Researcher: The target is the acyl carrier protein from Amycolatopsis.

Target sequence: MQRQELADFIDLKMRAAADVDGSVEIRRDSRILDDLGIDSIGVVELITTIEDELGVSIPDSALVYKNMVVAGDLKDQILGAVAGDDGVR

Starting binder: QREVTFEELLQALDRLYDILFRLASPEVREELEPLYELLREISENEEFFAENLDEFLDRLAEVFRNHPDQSDRAIRLIERFRRLAREYLSQ

Predicted complex (target, then binder):
């Protein structure tokens, strides 16, 4: 799965987890709790759902929950863990 | 970094229990029901919660380990919550 496809998939799952009107834009600087209504267990559930649907295992060492303040933080940690940093396409 | 309140962590644990209860078969739900009282007991104050959370999560995980056909997602949720809680409690 390409990095952009993975990023789009994470966006889709984050949208499904969000407690906001479907017309509200989710931006990289959207606050996970305050803007999207995704609490700490919601983040845990979201990550577990992504693993199950993609058939991957994200190691705990790749996730630093206290650094997940905005949507971009969560995406970057998941992308880094799943896609790796191969850099070249 | 995001500061998480003790109240938010309690709410998250309560929701974890509810999620696990919904995942569980009726047989496993009977084993989970007594653990709700323990959840309430460890939630009385922050010091008691921090001291007893790991044991409580171990008991939750043990319930599901006895039922391997429904254990994988439940145990992963429990262990991720444990990691998240440790980050917040340790500052």
């Amino acid at each position: 799965m390409q990095r952009q496809e993975l990023a789009d998939f994470i966006d889709l799952k984050m949208r499904a987890a969000a407690d906001v009107d479907g017309s509200v834009e989710i931006r990289r600087d959207s606050r996970i709790l305050d803007d999207l209504g995704i609490d700490s267990i919601g983040v845990v559930e979201l990550i577990t759902t992504i693993e199950d649907e993609l058939g991957v295992s994200i190691p705990d060492s790749a996730l630093v929950y206290k650094n997940m303040v905005v949507a971009g933080d969560l995406k970057d940690q998941i992308l880094g863990a799943v896609a790796g940093d191969d850099g070249v396409r | 970094q995001r500061e998480v309140t003790f109240e938010e962590l309690l709410q998250a644990l309560d929701r974890l229990y509810d999620i696990l209860f919904r995942l569980a078969s009726p047989e496993v739900r009977e084993e989970l029901e007594p653990l709700y009282e323990l959840l309430r007991e460890i939630s009385e104050n922050e010091e008691f919660f921090a001291e007893n959370l790991d044991e409580f999560l171990d008991r939750l995980a043990e319930v599901f380990r006895n039922h391997p056909d429904q254990s994988d997602r439940a145990i992963r949720l429990i262990e991720r919550f444990r990691r998240l809680a440790r980050e917040y409690l340790s500052q």

Modeller: Every structure and binding outcome here is a computed prediction, not a measurement.

Researcher: Do the binder swaps R2F, R73H and R76Y together favour binding or disfavour it?

Modeller: They strongly disfavour it in the prediction, and no reliable pose emerges. In the parent, our starting binder, Arg2 in the opening loop touches target Leu33 and Lys66. On helix 4, Arg73 forms a salt bridge with target Asp52, and Arg76 with target Glu51 and Asp52. Removing positive charge from this acidic patch probably hurts, though no single swap can be blamed.

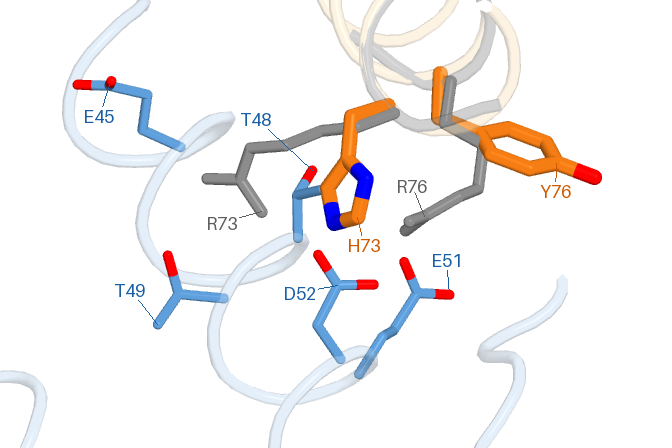
R73H and R76Y overlaid on the parent's pose near target Glu51 and Asp52, with old side chains gray, new ones orange and target residues blue. Throughout, dashed lines are the polar contacts of just the one model drawn; only those that persist from model to model count as bonds in the text.

Researcher: I'm tempted to drop R83F from the panel. Would that mean missing a better binder?

Modeller: No, drop it; predicted binding declines. On helix 4, Arg83 only grazes target Asp60 and Leu63, whereas phenylalanine rests against both. But binder Arg80 loses target Ile47, and binder Glu87 loses target Val64 and its hydrogen bond to target Lys66. The ring seems to gain contact at its neighbours' expense.

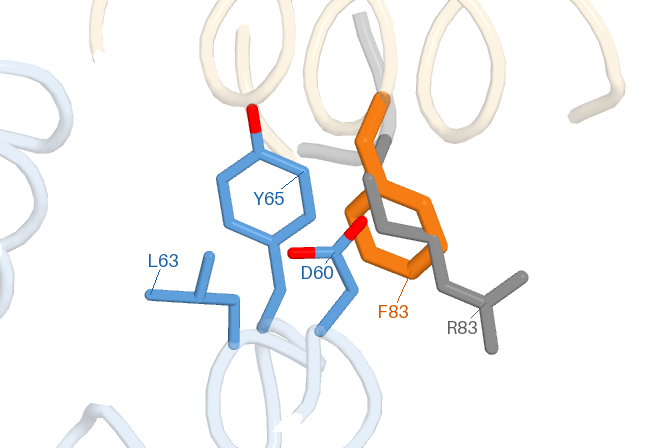
R83F with target Asp60, Leu63 and Tyr65.

Researcher: Does V4P cost us anything in binding to the target?

Modeller: Yes, predicted binding weakens. Val4, in the opening loop, has no persistent target contact, and proline merely brushes target Ser40. Proline restricts the backbone, but the contacts don't explain the decline.

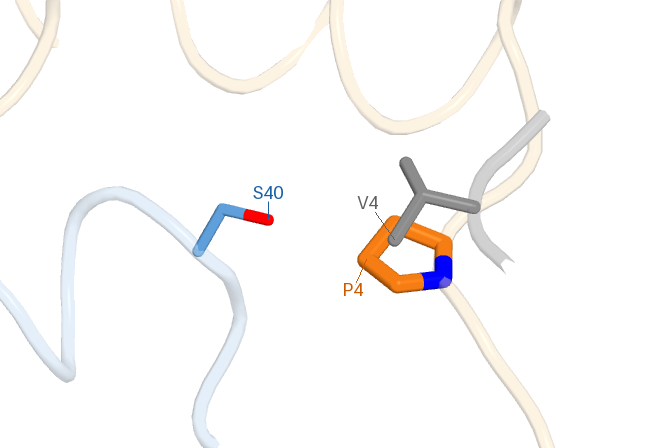
V4P near target Ser40.

Researcher: Does E87Q favour binding or disfavour it?

Modeller: Disfavours it, according to the model. Glu87, late in helix 4, hydrogen-bonds to the backbone of target Tyr65 and Lys66. Glutamine keeps the packing on target Val64 and Tyr65 but bonds to the target backbone at Leu63 and Tyr65. A carboxylate can accept hydrogen bonds through both oxygens, which may suit this parent better than an amide does.

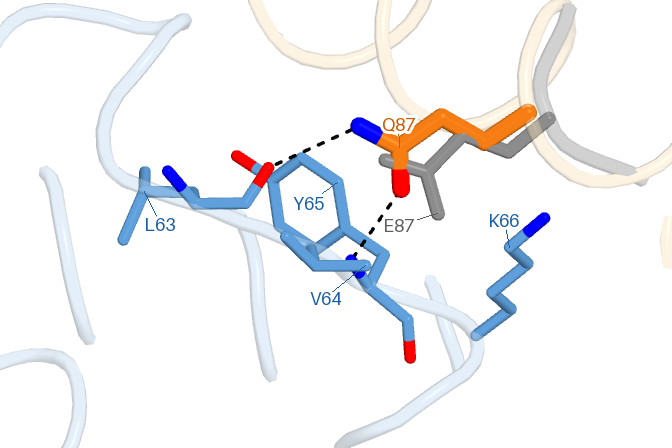
E87Q beside target Leu63, Val64, Tyr65 and Lys66.

Researcher: Would dropping the design with R2I, L77I and E87P mean missing a better binder?

Modeller: No, it is predicted to bind less well. Binder positions 2 and 87 both lose their steady contacts, backbone hydrogen bonds included. On helix 4, Leu77 lies against target Val44, Glu45 and Thr48, while isoleucine misses Glu45. Proline also tends to disrupt helices, so several causes are plausible.

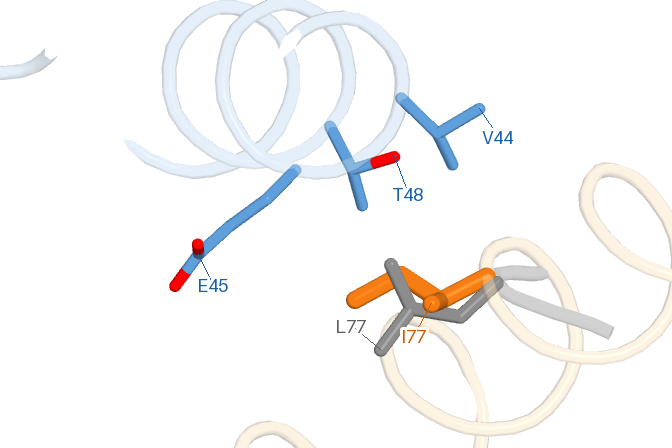
L77I with target Val44, Glu45 and Thr48.

Researcher: Do R2Y, R80Y and R83Y cost us anything?

Modeller: Yes, a great deal of predicted binding. In the parent, Arg80 on helix 4 packs against target Val44, Ile47 and Leu63, pairs with target Glu51 and Asp60, and hydrogen-bonds to the backbone of target Ile58. Tyrosine there touches only target Ser40 and Val44, and the other two tyrosines hardly reach the target. Binder Arg73 and Arg76 also lose their bridges to target Asp52. The lost charge pairing is a likely cause, though the swaps aren't separated.

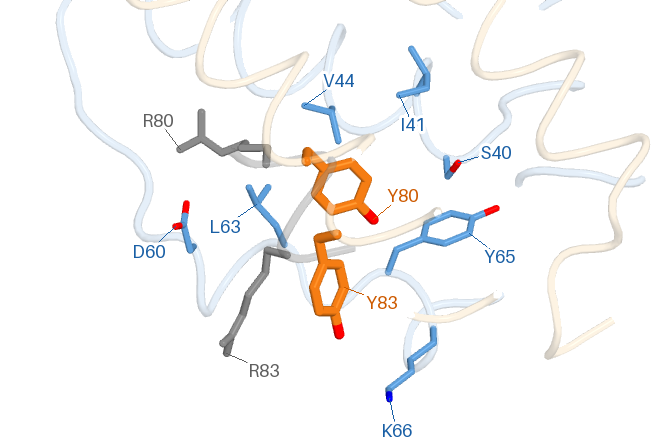
R80Y and R83Y near target Ser40, Val44, Asp60 and Lys66.

Researcher: Does E87R favour binding or disfavour it?

Modeller: It sharply disfavours predicted binding, leaving no trustworthy pose. Arginine's side chain donates hydrogen bonds, so it presumably cannot replace Glu87 as an acceptor for the target backbone. It would also bring positive charge near target Lys66.

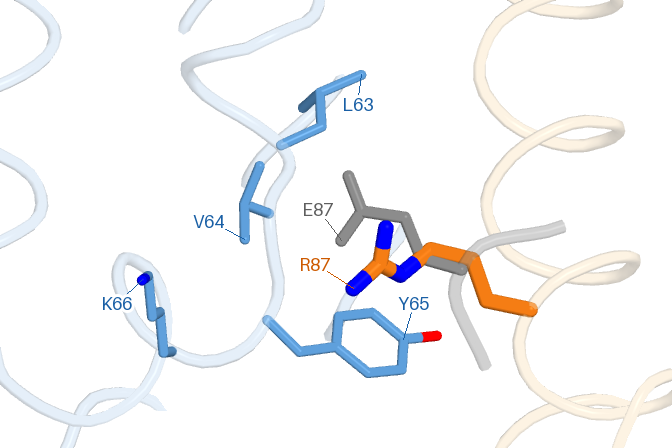
E87R beside target Val64, Tyr65 and Lys66.

Researcher: I'm tempted to drop R73W. Would we miss a better binder?

Modeller: No, predicted binding falls steeply, and the model cannot place the binder with confidence. Arg73 lies against target Thr48, hydrogen-bonds to target Thr49 and pairs with target Asp52. A bulky, neutral tryptophan seems a poor substitute on that polar surface.

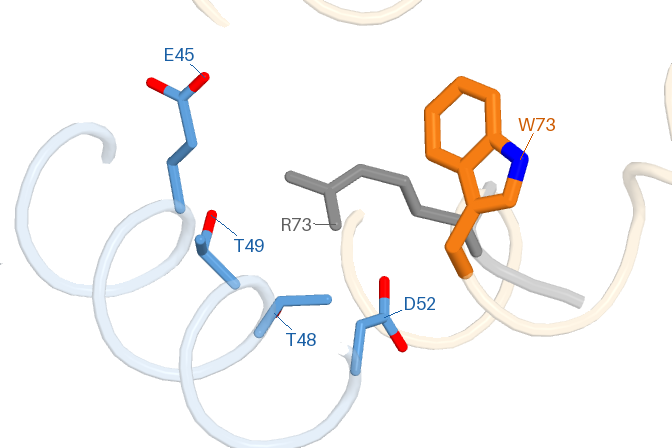
R73W overlaid on the parent's pose near target Thr48, Thr49 and Asp52.

Researcher: Does L60A cost us anything in binding?

Modeller: No, it gains predicted binding, and this design becomes the parent. Binder position 60, on helix 3, has no steady target contact as either leucine or alanine. Binder Arg2 picks up target Val69, but that hardly explains the gain. The smaller side chain may let the binder's helices settle differently.

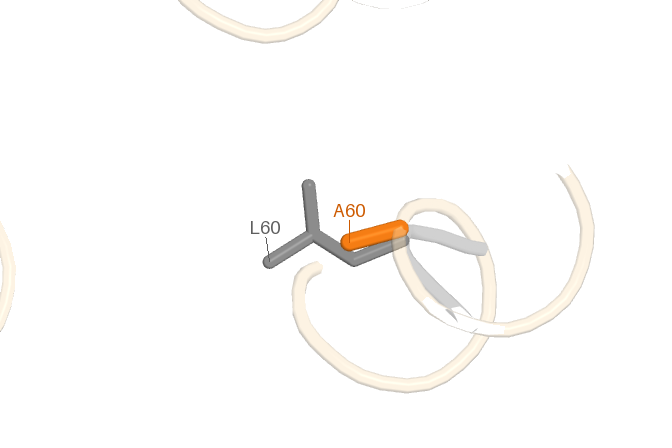
L60A, with no target residue close enough to draw.

Researcher: On this parent, does E87Q favour binding or disfavour it?

Modeller: Disfavours it again in the prediction. Glutamine once more trades the backbone bond at target Lys66 for one at target Leu63, and this time it also loses contact with target Val64.

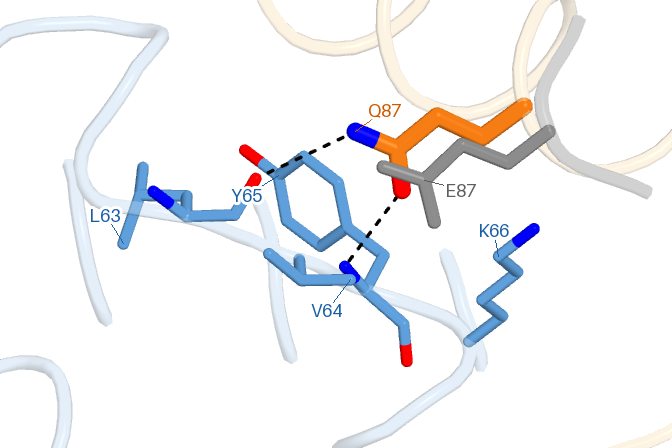
E87Q on the L60A parent, beside target Leu63, Val64, Tyr65 and Lys66.

Researcher: I'm tempted to drop the combination of L77Q, R83F and E87Q. Would that mean missing a better binder?

Modeller: Yes, keep it; it is predicted to bind better and becomes the parent, still carrying L60A. Gln77 only skims the target residues Leu77 packed against. Arg83, which had come to form a salt bridge with target Asp60, gives way to a ring lying across target Asp60, Leu63 and Val64. Gln87 bonds to the target backbone at Leu63 and Tyr65 and retains Val64. Binder Leu84 gains a backbone hydrogen bond with target Tyr65, and binder Val4 now packs against that tyrosine, while the binder's first two residues lose contacts.

Researcher: Which swap deserves the credit?

Modeller: None can be singled out. R83F and E87Q each lowered predicted binding alone, and L77Q has no design of its own. Together they may seat helix 4 better against this target loop.

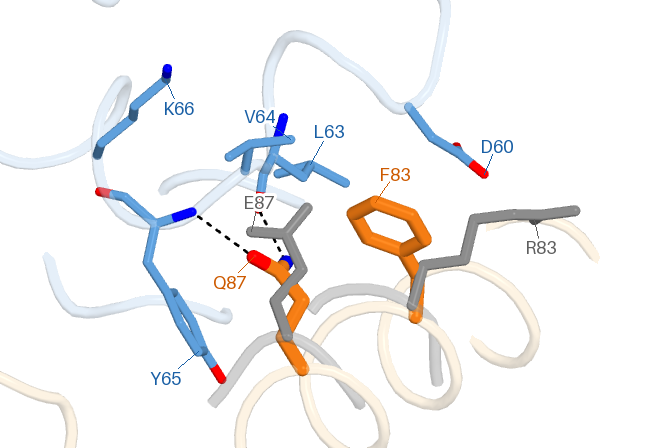
E87Q and R83F with target Asp60, Leu63, Val64 and Tyr65.

Researcher: Does R80L cost us anything?

Modeller: Yes, the predicted loss is large. Leucine keeps the packing on target Val44 and Leu63 and adds Ile47. However, it forfeits Arg80's salt bridge to target Glu51 and its hydrogen bonds to target Thr48 and the Ile58 backbone. Binder Arg76 shifts from target Asp52 to Ile58 and Asp60, evidently without making up the difference. The site appears to need arginine's charged tip as well as its greasy stem.

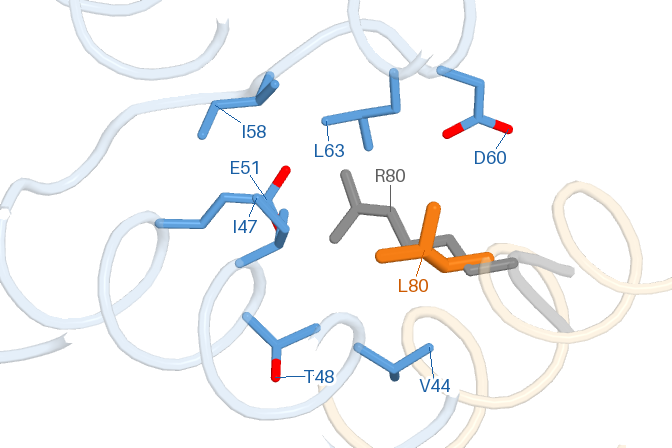
R80L among target Val44, Ile47, Glu51, Ile58 and Leu63.

Researcher: Do V4R, R80Y and F83Y favour binding or disfavour it?

Modeller: They heavily disfavour it in the model, with no dependable pose. The swaps alter Val4's contact with target Tyr65, add a hydroxyl to Phe83 and remove Arg80's charge. I suspect the last, given R80L, but it isn't isolated here.

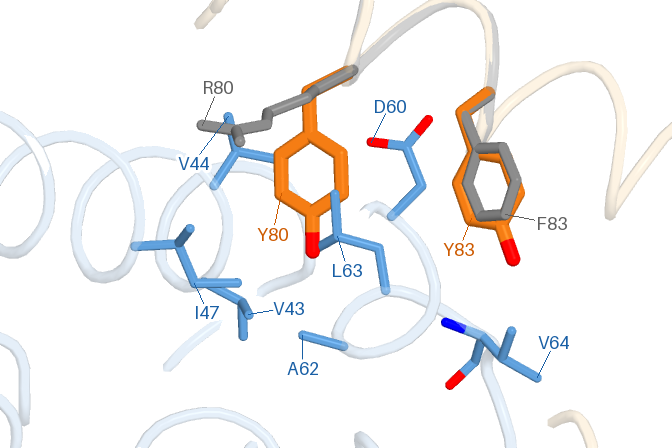
R80Y and F83Y overlaid on the parent's pose near target Val44, Asp60 and Leu63.

Researcher: If I drop the design with A12F, R15G and L84I, do I miss a better binder?

Modeller: No, predicted binding is far poorer and the pose is uncertain. On the parent's helix 1, Ala12 and Arg15 touch target Ile41, and Arg15 pairs with target Asp39. On helix 4, Leu84 nestles among target Ser40, Leu63, Tyr65 and Met68. Crowding, a lost salt bridge or altered branching could each contribute.

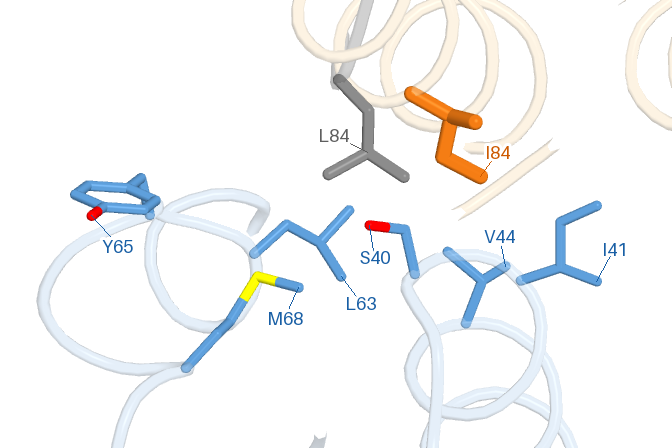
L84I near target Ser40, Leu63, Tyr65 and Met68.

Researcher: Does A12F alone cost us anything?

Modeller: Yes, it is enough for a large predicted loss. The ring keeps alanine's contact with target Ile41 and reaches target Val44. Meanwhile binder Leu16 loses target Ile41, and binder Leu84 loses both packing and hydrogen bonding with target Tyr65. Phenylalanine probably acts as a wedge where alanine allows a close approach.

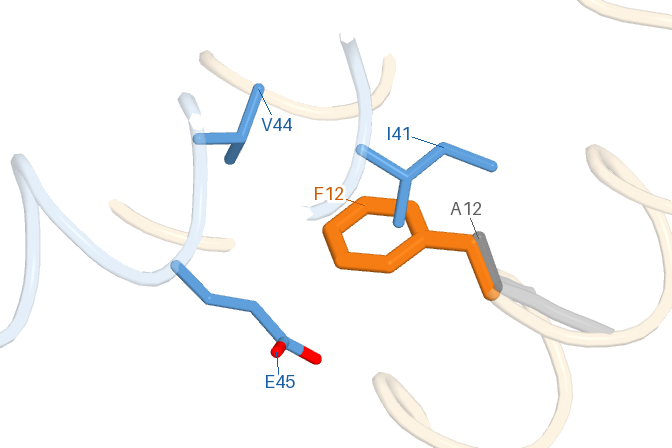
A12F near target Ile41, Val44 and Glu45, with the parent overlaid on the new pose.

Researcher: Do R80H, Q87F and Q91F favour binding or disfavour it?

Modeller: They strongly disfavour predicted binding, and no convincing pose remains. Histidine is shorter than Arg80 and mostly neutral, so it is unlikely to preserve the bridge to target Glu51. Phenylalanine cannot make Gln87's side-chain hydrogen bonds. Gln91, at the binder's tail, only grazes target Tyr65 in the parent. Their separate effects are unknown.

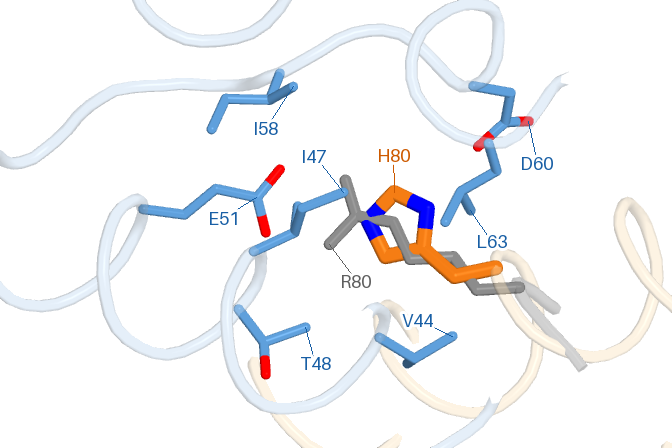
R80H near target Thr48, Glu51 and Ile58.

Researcher: Would dropping R73Y with R80D and Q91E mean missing a better binder?

Modeller: No, binding is expected to be much weaker, again without a reliable pose. Two arginines that pair with target Asp52 and Glu51 disappear, and two acids arrive. Repulsion from an already acidic target is plausible, though I can't apportion it.

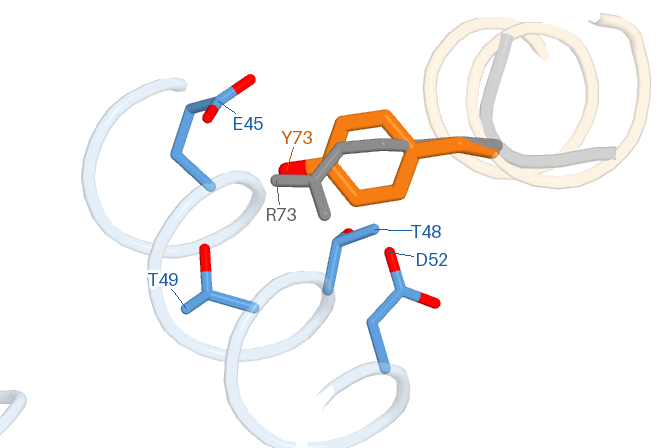
R73Y overlaid on the parent's pose near target Thr48, Thr49 and Asp52.

Researcher: Do V4I, A12G and L84I cost us anything?

Modeller: No cost; predicted binding holds, but without a gain the parent stays. Ile4 touches target Tyr65 as valine does, while Gly12 has less contact with target Ile41 than alanine. Ile84 keeps target Ser40, Leu63 and Met68 but loses Tyr65. These modest changes in size and shape seem tolerable together.

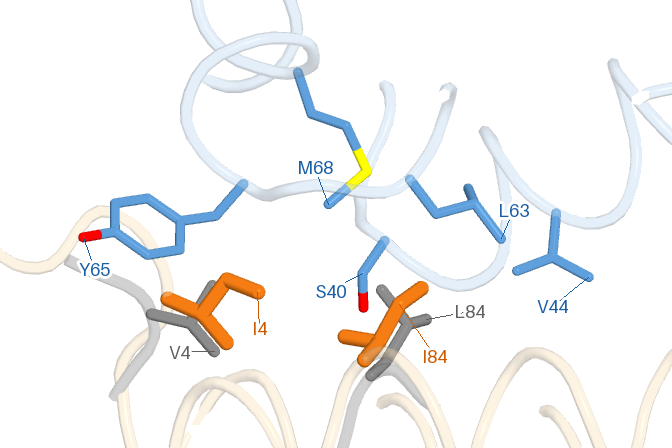
L84I and V4I near target Ser40, Leu63, Tyr65 and Met68.

Researcher: Does R2S favour binding or disfavour it?

Modeller: Neither, the prediction suggests, so it isn't carried forward. In this parent Arg2 only brushes target Leu33 and Asp34, and serine only brushes target Tyr65, so there seems little to lose.

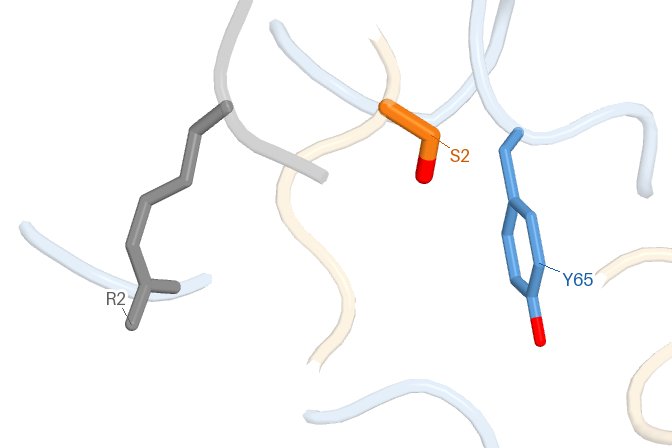
R2S near target Tyr65, with the parent overlaid on the new pose.

Researcher: Which design comes out best?

Modeller: The one carrying L60A, L77Q, R83F and E87Q. It is predicted to bind better than the start, with a confidently modelled interface.

Final binder: QREVTFEELLQALDRLYDILFRLASPEVREELEPLYELLREISENEEFFAENLDEFLDRAAEVFRNHPDQSDRAIRQIERFRFLARQYLSQ

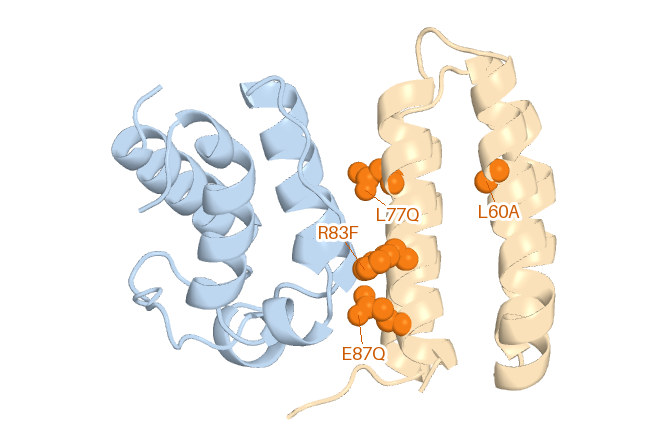
The whole final complex, with the target pale blue, the binder pale orange and side chains that differ from the start as orange spheres.

Researcher: What does this target want from a binder?

Modeller: The predictions favour arginines on helix 4, at positions 73, 76 and 80, facing target Glu51 and Asp52. Single swaps support Arg73 and Arg80 most directly, and both combine packing with hydrogen bonds and charge pairing. On helix 1, they favour a small residue at 12 beside target Ile41. Leu16 also touches Ile41 and Arg15 pairs with target Asp39, though neither is tested alone.

Against the target's stretch from Leu63 to Tyr65, the predictions favour an aliphatic side chain at binder position 84 and one at 87 that can hydrogen-bond to the backbone. Phe83 and Gln87 help only as part of the set with Gln77. Away from the interface, Ala60 is preferred to leucine.

They argue against replacing Arg73 or Arg80 with neutral or acidic residues, putting a bulky ring at 12, or placing arginine at 87 or proline at 4. Extra packing is not expected to help when it displaces a neighbour's contacts or sacrifices the polar ones.